Client: The target is an acyl carrier protein from Nocardiaceae.

Target sequence: MTVSDTADRTIAHTVVECINLEVPSVPLDVDRDAELAAYGLNSMKAVEVLFGLEDAFHISIEEDELADDTFVSVQSIVDFLVKEKNVADH

Starting antibody Fv, numbered sequentially along each chain: VH: EVQLVQSGGDLVQPGGSLRLSCAVSGFDIDKSFLTWVRQAPGRGLEWVSLIRGKIFIRYADSVKGRFTISRDNSKNTLYLQMNSLRVEDTAVYYCARVTSSRGSNYYIQYWGQGTLVTVSS VL: DIQMTQSPSALSASVGDRVTITCQASQDIFNALNWYQQKPGKAPKLLIYDASTLQTGVPSRFSGGGSGTDFTFTISSLQPEDIATYYCHQAFEIPLTFGQGTKVELK

Consultant: All structures and binding effects discussed here are computed, not measured.

Client: The first round is light-chain F30Y, in CDR-L1. What happens?

Consultant: Predicted affinity is about unchanged. The phenylalanine rests against target Y39 and G40, whereas tyrosine, with its added hydroxyl, only grazes target A37 and A38. Light-chain F92 also loses its packing on target G40. The starting design remains the running best.

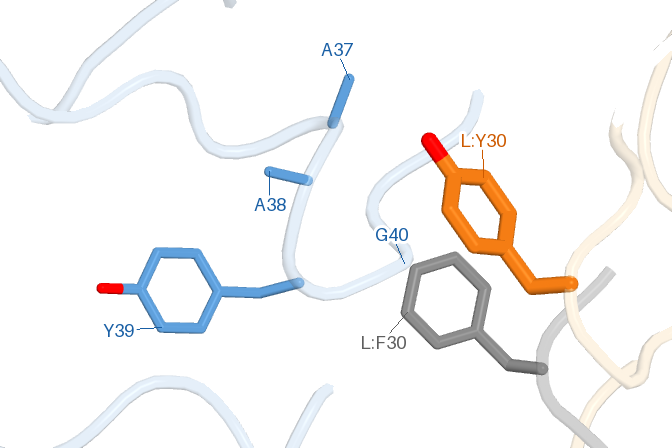
Light-chain F30Y, with the old side chain in gray, the new one in orange, and target A37, A38, Y39 and G40 in blue. Throughout, dashed lines are the polar contacts of just the one model drawn; a bond that most other predictions lack is treated as absent in the text.

Client: And a larger ring there, light-chain F30W?

Consultant: Computed binding again holds level, so the edit is not kept. Tryptophan merely brushes target A37, A38 and G40. Both replacements give up close packing on target Y39 at no clear cost, suggesting that this contact contributes little.

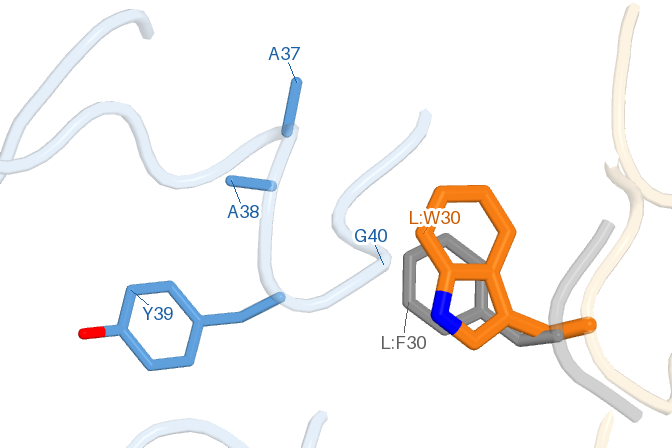
Light-chain F30W beside target A37, A38, Y39 and G40.

Client: What does heavy-chain R102F do in CDR-H3?

Consultant: Predicted affinity rises, and this becomes the running best. The contacts do not explain why. Arginine lies against target L21 and forms a salt bridge with target E22, while phenylalanine finds no lasting partner. Heavy-chain F33 gains packing on target E48, but heavy-chain Y106 loses its hydrogen bonds to the target.

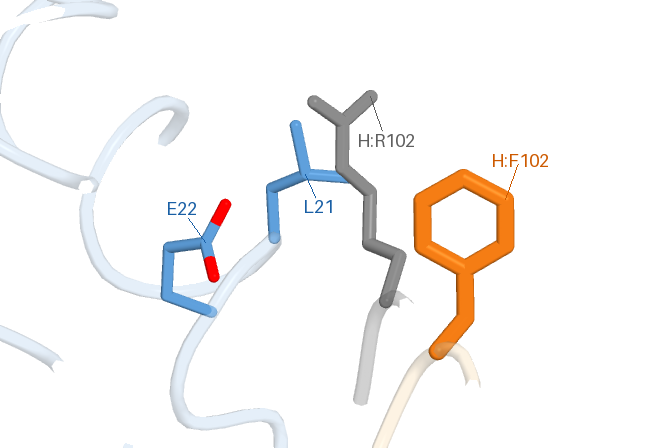
Heavy-chain R102F with target L21 and E22.

Client: In the same loop, how does heavy-chain S100Y fare?

Consultant: It underperforms in silico and is dropped. Serine hardly reaches target K45; tyrosine packs against target K45 and E48 and hydrogen-bonds to target E22. However, heavy-chain F56 comes off target M44, and heavy-chain F33 off target E48. The bulky ring may make its contacts at the expense of packing elsewhere.

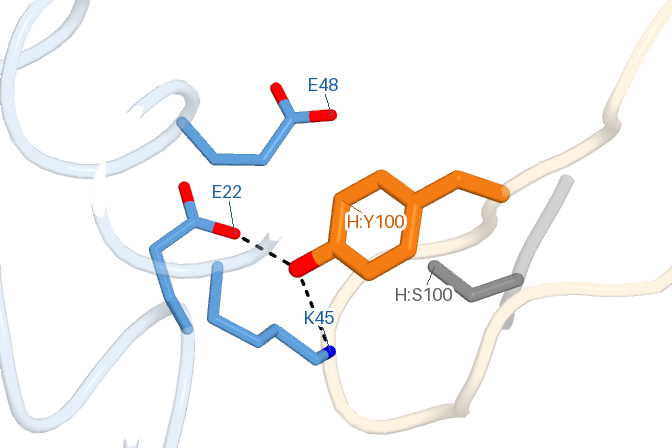
Heavy-chain S100Y with target E22, K45 and E48.

Client: What about heavy-chain F33S + I55V + V98T with light-chain F92D?

Consultant: Computed binding goes down sharply, and none is kept. In the running best, heavy-chain F33 in CDR-H1 covers target M44, V47 and E48, and heavy-chain I55 in CDR-H2 meets target L50, F51 and E63. Heavy-chain V98 grazes target M44, while light-chain F92 contacts target G40 and N42. The variant has no reliably modelled pose. Lost hydrophobic surface is a plausible cause, but no single edit can be blamed.

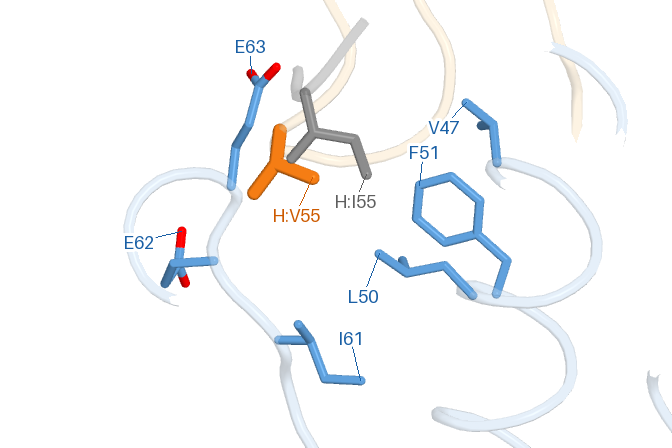
Heavy-chain I55V with target V47, L50, F51, I61, E62 and E63.

Client: How does heavy-chain Y106H, in CDR-H3, compare?

Consultant: The predicted effect is positive, and the edit joins the running best. Histidine keeps tyrosine's packing on target M44 and K45, and adds packing and a hydrogen bond with target E48. A compact ring that donates hydrogen bonds probably suits this spot between a methionine and a carboxylate. Elsewhere, heavy-chain L50 regains target M44, and heavy-chain G103 bonds backbone to backbone with target L21.

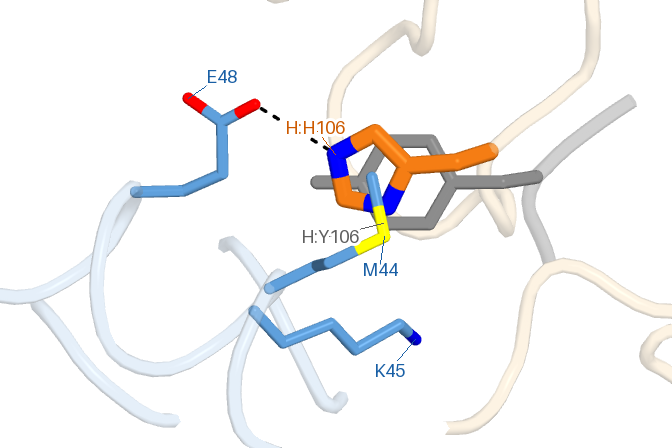
Heavy-chain Y106H with target M44, K45 and E48.

Client: And nearby, heavy-chain S104T?

Consultant: The predicted effect is neutral, so serine stays. Either residue only skims target K45, and threonine's extra methyl group appears to find little to do.

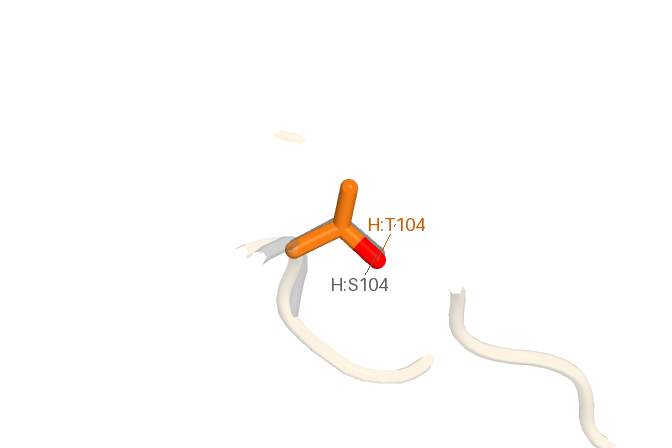
Heavy-chain S104T, with no target residue near enough to draw.

Client: What comes of an acidic side chain, heavy-chain F102E?

Consultant: Predicted affinity hardly moves, and phenylalanine is retained. The ring now rests on target E22, whereas glutamate lies against target L21. Since such different residues perform alike here, the earlier gain may owe more to removing arginine than to adding a ring.

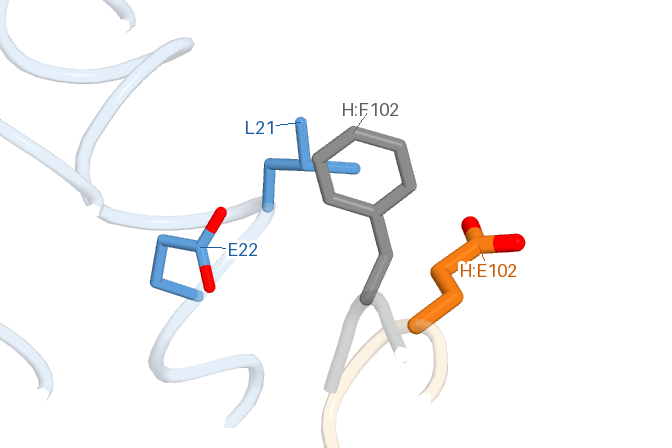
Heavy-chain F102E with target L21 and E22.

Client: Over in CDR-H1, what about heavy-chain F33R?

Consultant: It is predicted to impair binding severely and is discarded. Arginine forms a salt bridge with target E48 but abandons the ring's packing on target M44 and V47. Heavy-chain L50 also loses target M44. The likely lesson is that a new charge pair cannot replace nonpolar cover over this patch of helix.

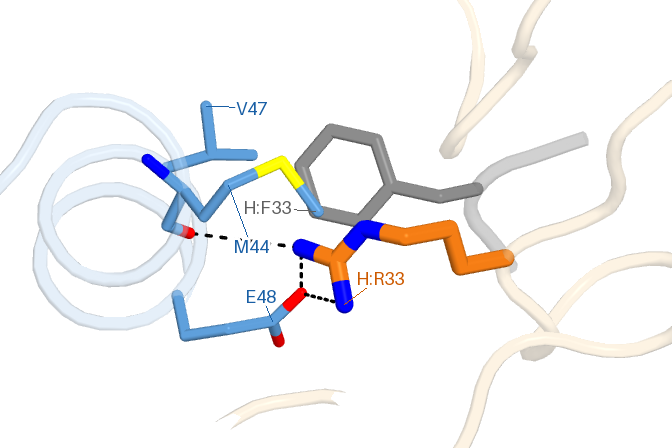
Heavy-chain F33R with target M44, V47 and E48.

Client: The next round combines heavy-chain F33Q + I55F + F102V + S104I. How does it do?

Consultant: Predicted affinity falls steeply, leaving the running best unchanged. Glutamine only brushes target M44 and E48, without the old ring's hold on target V47. Heavy-chain F55 sits on target E62 and E63, giving up hydrophobic target L50 and F51. Valine makes only glancing contacts, while heavy-chain I104 gains target G40 and N42. Lost hydrophobic packing may again be responsible, though heavy-chain H106 also loses its hydrogen bond, and the effects cannot be separated.

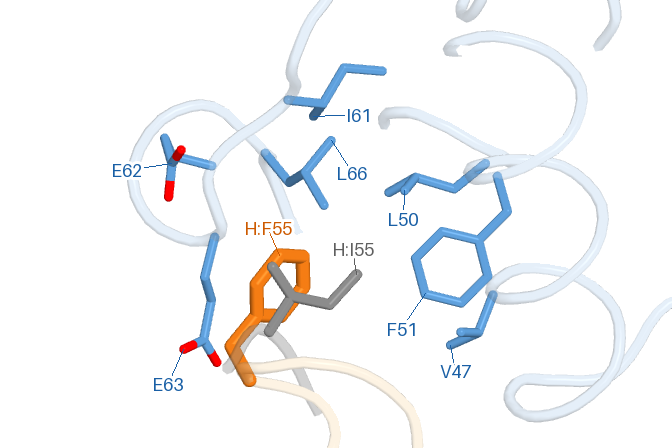
Heavy-chain I55F amid target residues including L50, F51, E62 and E63.

Client: What does light-chain F92K do in CDR-L3?

Consultant: Computed binding stays about the same, and the edit is set aside. Lysine loses the ring's packing on target G40 and N42 but keeps the hydrogen bond from its own backbone to that asparagine. Such a bond needs no particular side chain, which may explain the tolerance.

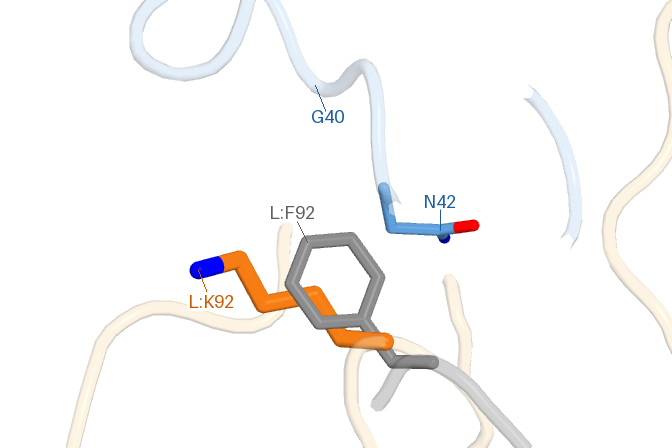
Light-chain F92K with target G40 and N42.

Client: And heavy-chain F33H + R52P + F56L + S104R?

Consultant: The predicted effect is strongly negative, so none carries forward. The set replaces both heavy-chain phenylalanines lying over target M44 and V47. It also removes heavy-chain R52, which pairs with target E48 and leans on target F51; the serine only skims target K45. Proline could distort CDR-H2 as well, but no dependable pose emerges to show what happens.

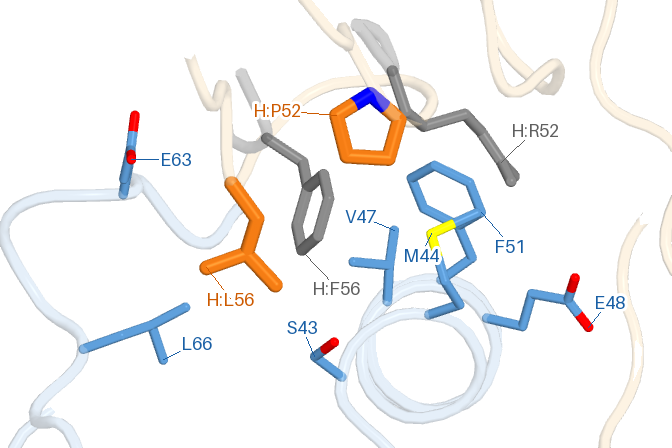
Heavy-chain R52P + F56L with target residues including M44, V47, E48 and F51.

Client: What about heavy-chain F56Y alone, in CDR-H2?

Consultant: It roughly matches the running best in silico and does not replace it. Tyrosine preserves the ring's packing on target S43, M44 and V47 and adds a hydrogen bond to that serine. The bond may only repay the cost of taking the hydroxyl out of water.

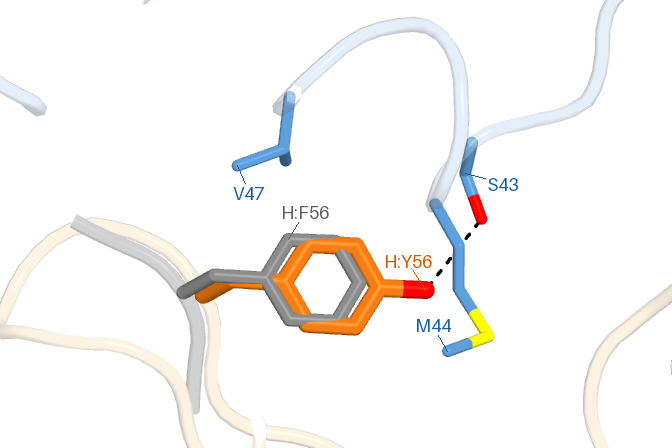
Heavy-chain F56Y with target S43, M44 and V47.

Client: How does light-chain I94V, in CDR-L3, turn out?

Consultant: Predicted affinity is essentially steady, and isoleucine stays. Its faint contact with target S43 and M44 disappears with the shorter valine. Neighbours may compensate: light-chain E93 gains hydrogen bonds to target S43, and light-chain L96 settles against target M44.

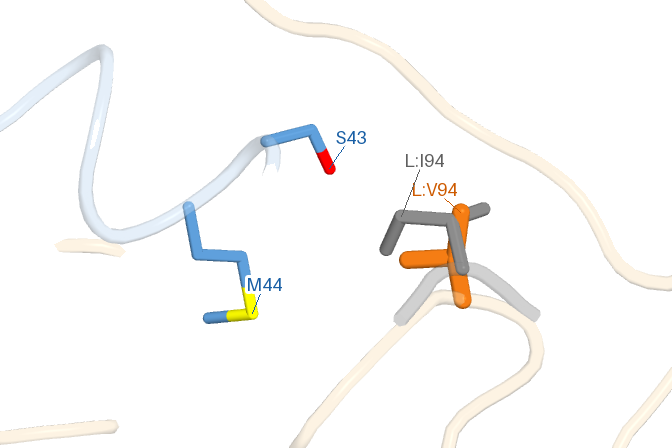
Light-chain I94V with target S43 and M44.

Client: Back in CDR-H2, what does heavy-chain F56S do?

Consultant: Computed binding goes down by a wide margin, so phenylalanine remains. Serine gives up the packing on target S43, M44 and V47, managing only a light touch on target V47 and L50, and surrounding contacts rearrange. With tyrosine tolerated and serine not, this position appears to need a large, probably aromatic side chain.

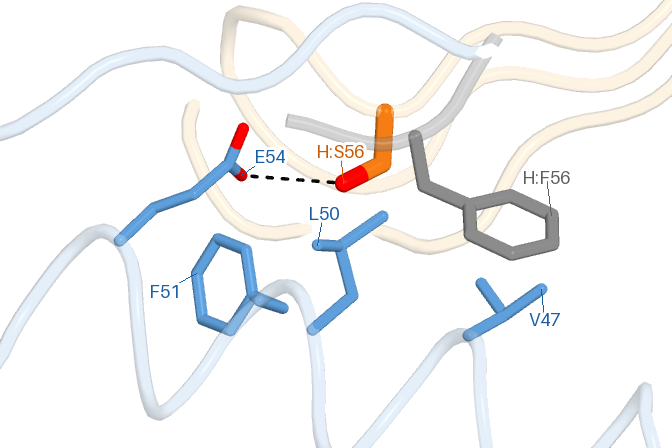
Heavy-chain F56S, with the old binder laid onto the new pose, beside target V47, L50, F51 and E54.

Client: What about heavy-chain R52K + R58Y + S104G with light-chain L96N?

Consultant: This set outperforms the running best in silico and takes its place. Lysine preserves arginine's salt bridge to target E48 and its packing on target F51. Heavy-chain Y58 grazes target V47, where arginine has no stable contact, and light-chain N96 skims target M44 much as leucine does.

Heavy-chain G104 trades a faint touch on target K45 for a backbone hydrogen bond to target N42, perhaps helped by glycine's flexibility. Heavy-chain F56 shifts off target S43 and onto target L50 and F51, and heavy-chain S100 hydrogen-bonds to target K45. Any of these changes could help, so the credit belongs to the set.

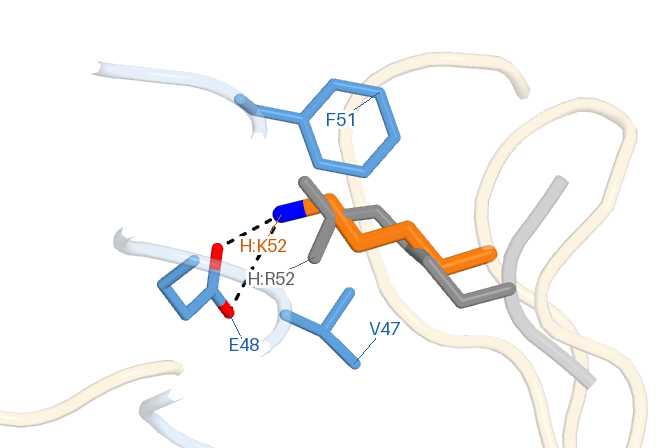
Heavy-chain R52K with target V47, E48 and F51.

Client: How does heavy-chain F102E behave on this background?

Consultant: Here it is predicted to impair binding, and it is not kept. Phenylalanine lightly touches target E22 and P24, glutamate only the proline. Heavy-chain S100 and S101 both lose hydrogen bonds to target K45, so the cost may come through the surrounding loop. An edit that is neutral on one background need not be on another.

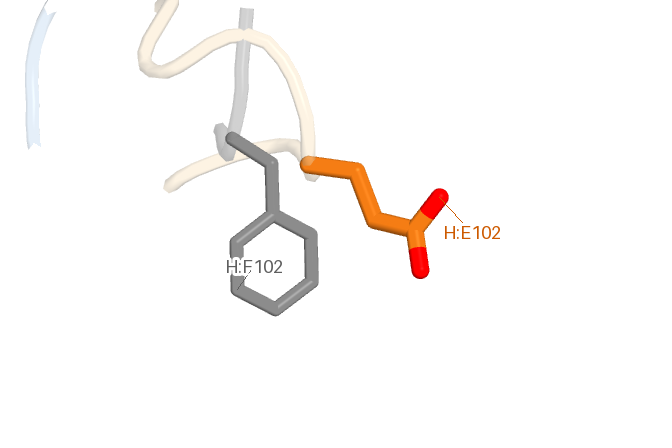
Heavy-chain F102E, with no target residue within drawing distance.

Client: And heavy-chain F102W?

Consultant: Predicted affinity falls, so phenylalanine stays. Tryptophan replaces those light touches with packing on target L21, while light-chain F92 loses target G40 and heavy-chain F33 gains target E48. These contacts offer no clear reason for the decline.

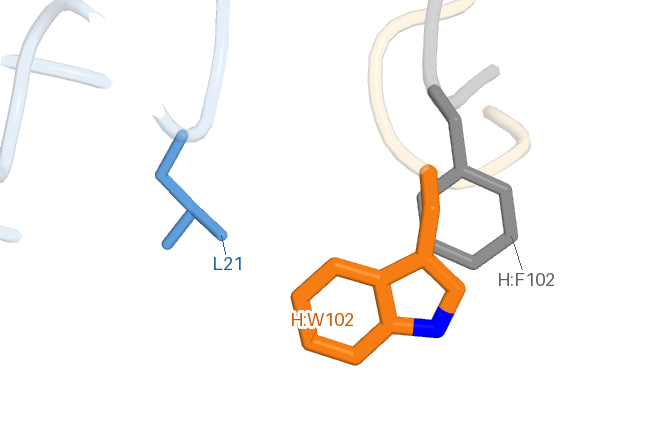
Heavy-chain F102W with target L21.

Client: Which design is best overall?

Consultant: The one carrying heavy-chain R52K + R58Y + R102F + S104G + Y106H and light-chain L96N. It far outperforms the starting design in silico, and its interface is modelled with confidence.

Final sequence: VH: EVQLVQSGGDLVQPGGSLRLSCAVSGFDIDKSFLTWVRQAPGRGLEWVSLIKGKIFIYYADSVKGRFTISRDNSKNTLYLQMNSLRVEDTAVYYCARVTSSFGGNHYIQYWGQGTLVTVSS VL: DIQMTQSPSALSASVGDRVTITCQASQDIFNALNWYQQKPGKAPKLLIYDASTLQTGVPSRFSGGGSGTDFTFTISSLQPEDIATYYCHQAFEIPNTFGQGTKVELK

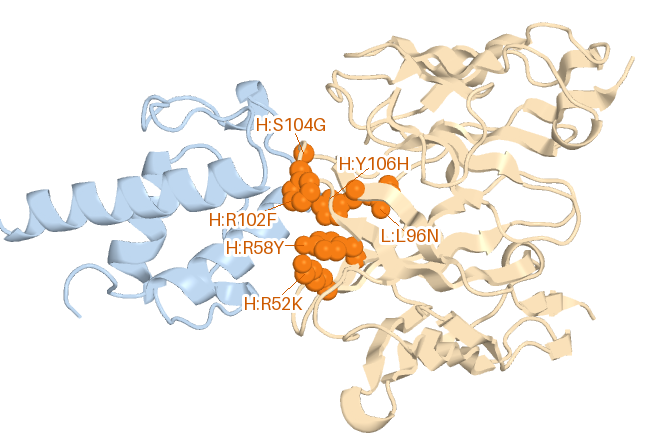
The whole final complex, with the target pale blue, the binder pale orange, and side chains that differ from the start as orange spheres.

Client: What does this target want from a binder?

Consultant: Above all, the predictions favor hydrophobic cover over the helical face formed by target M44, V47, L50 and F51. That means phenylalanine at heavy-chain 33, and phenylalanine or tyrosine at heavy-chain 56.

Beside that patch, they favor polar partners for target E48: lysine or arginine at heavy-chain 52, and histidine over tyrosine at heavy-chain 106. In the best design, small CDR-H3 residues supply hydrogen bonds, from heavy-chain S100 and S101 to target K45 and from heavy-chain G104 to target N42. Light-chain 92 to 94 lie along target N42 to M44, partly through backbone bonds, and light-chain 30, 92 and 94 tolerate the single edits tried.

The predictions disfavor trading the central rings for small or charged side chains, even when a salt bridge results. They also disfavor tyrosine at heavy-chain 100. At heavy-chain 102, they prefer phenylalanine to arginine, tryptophan and, on the final background, glutamate, although it makes little contact. Added contacts alone are a poor guide to predicted affinity, so check what each edit displaces.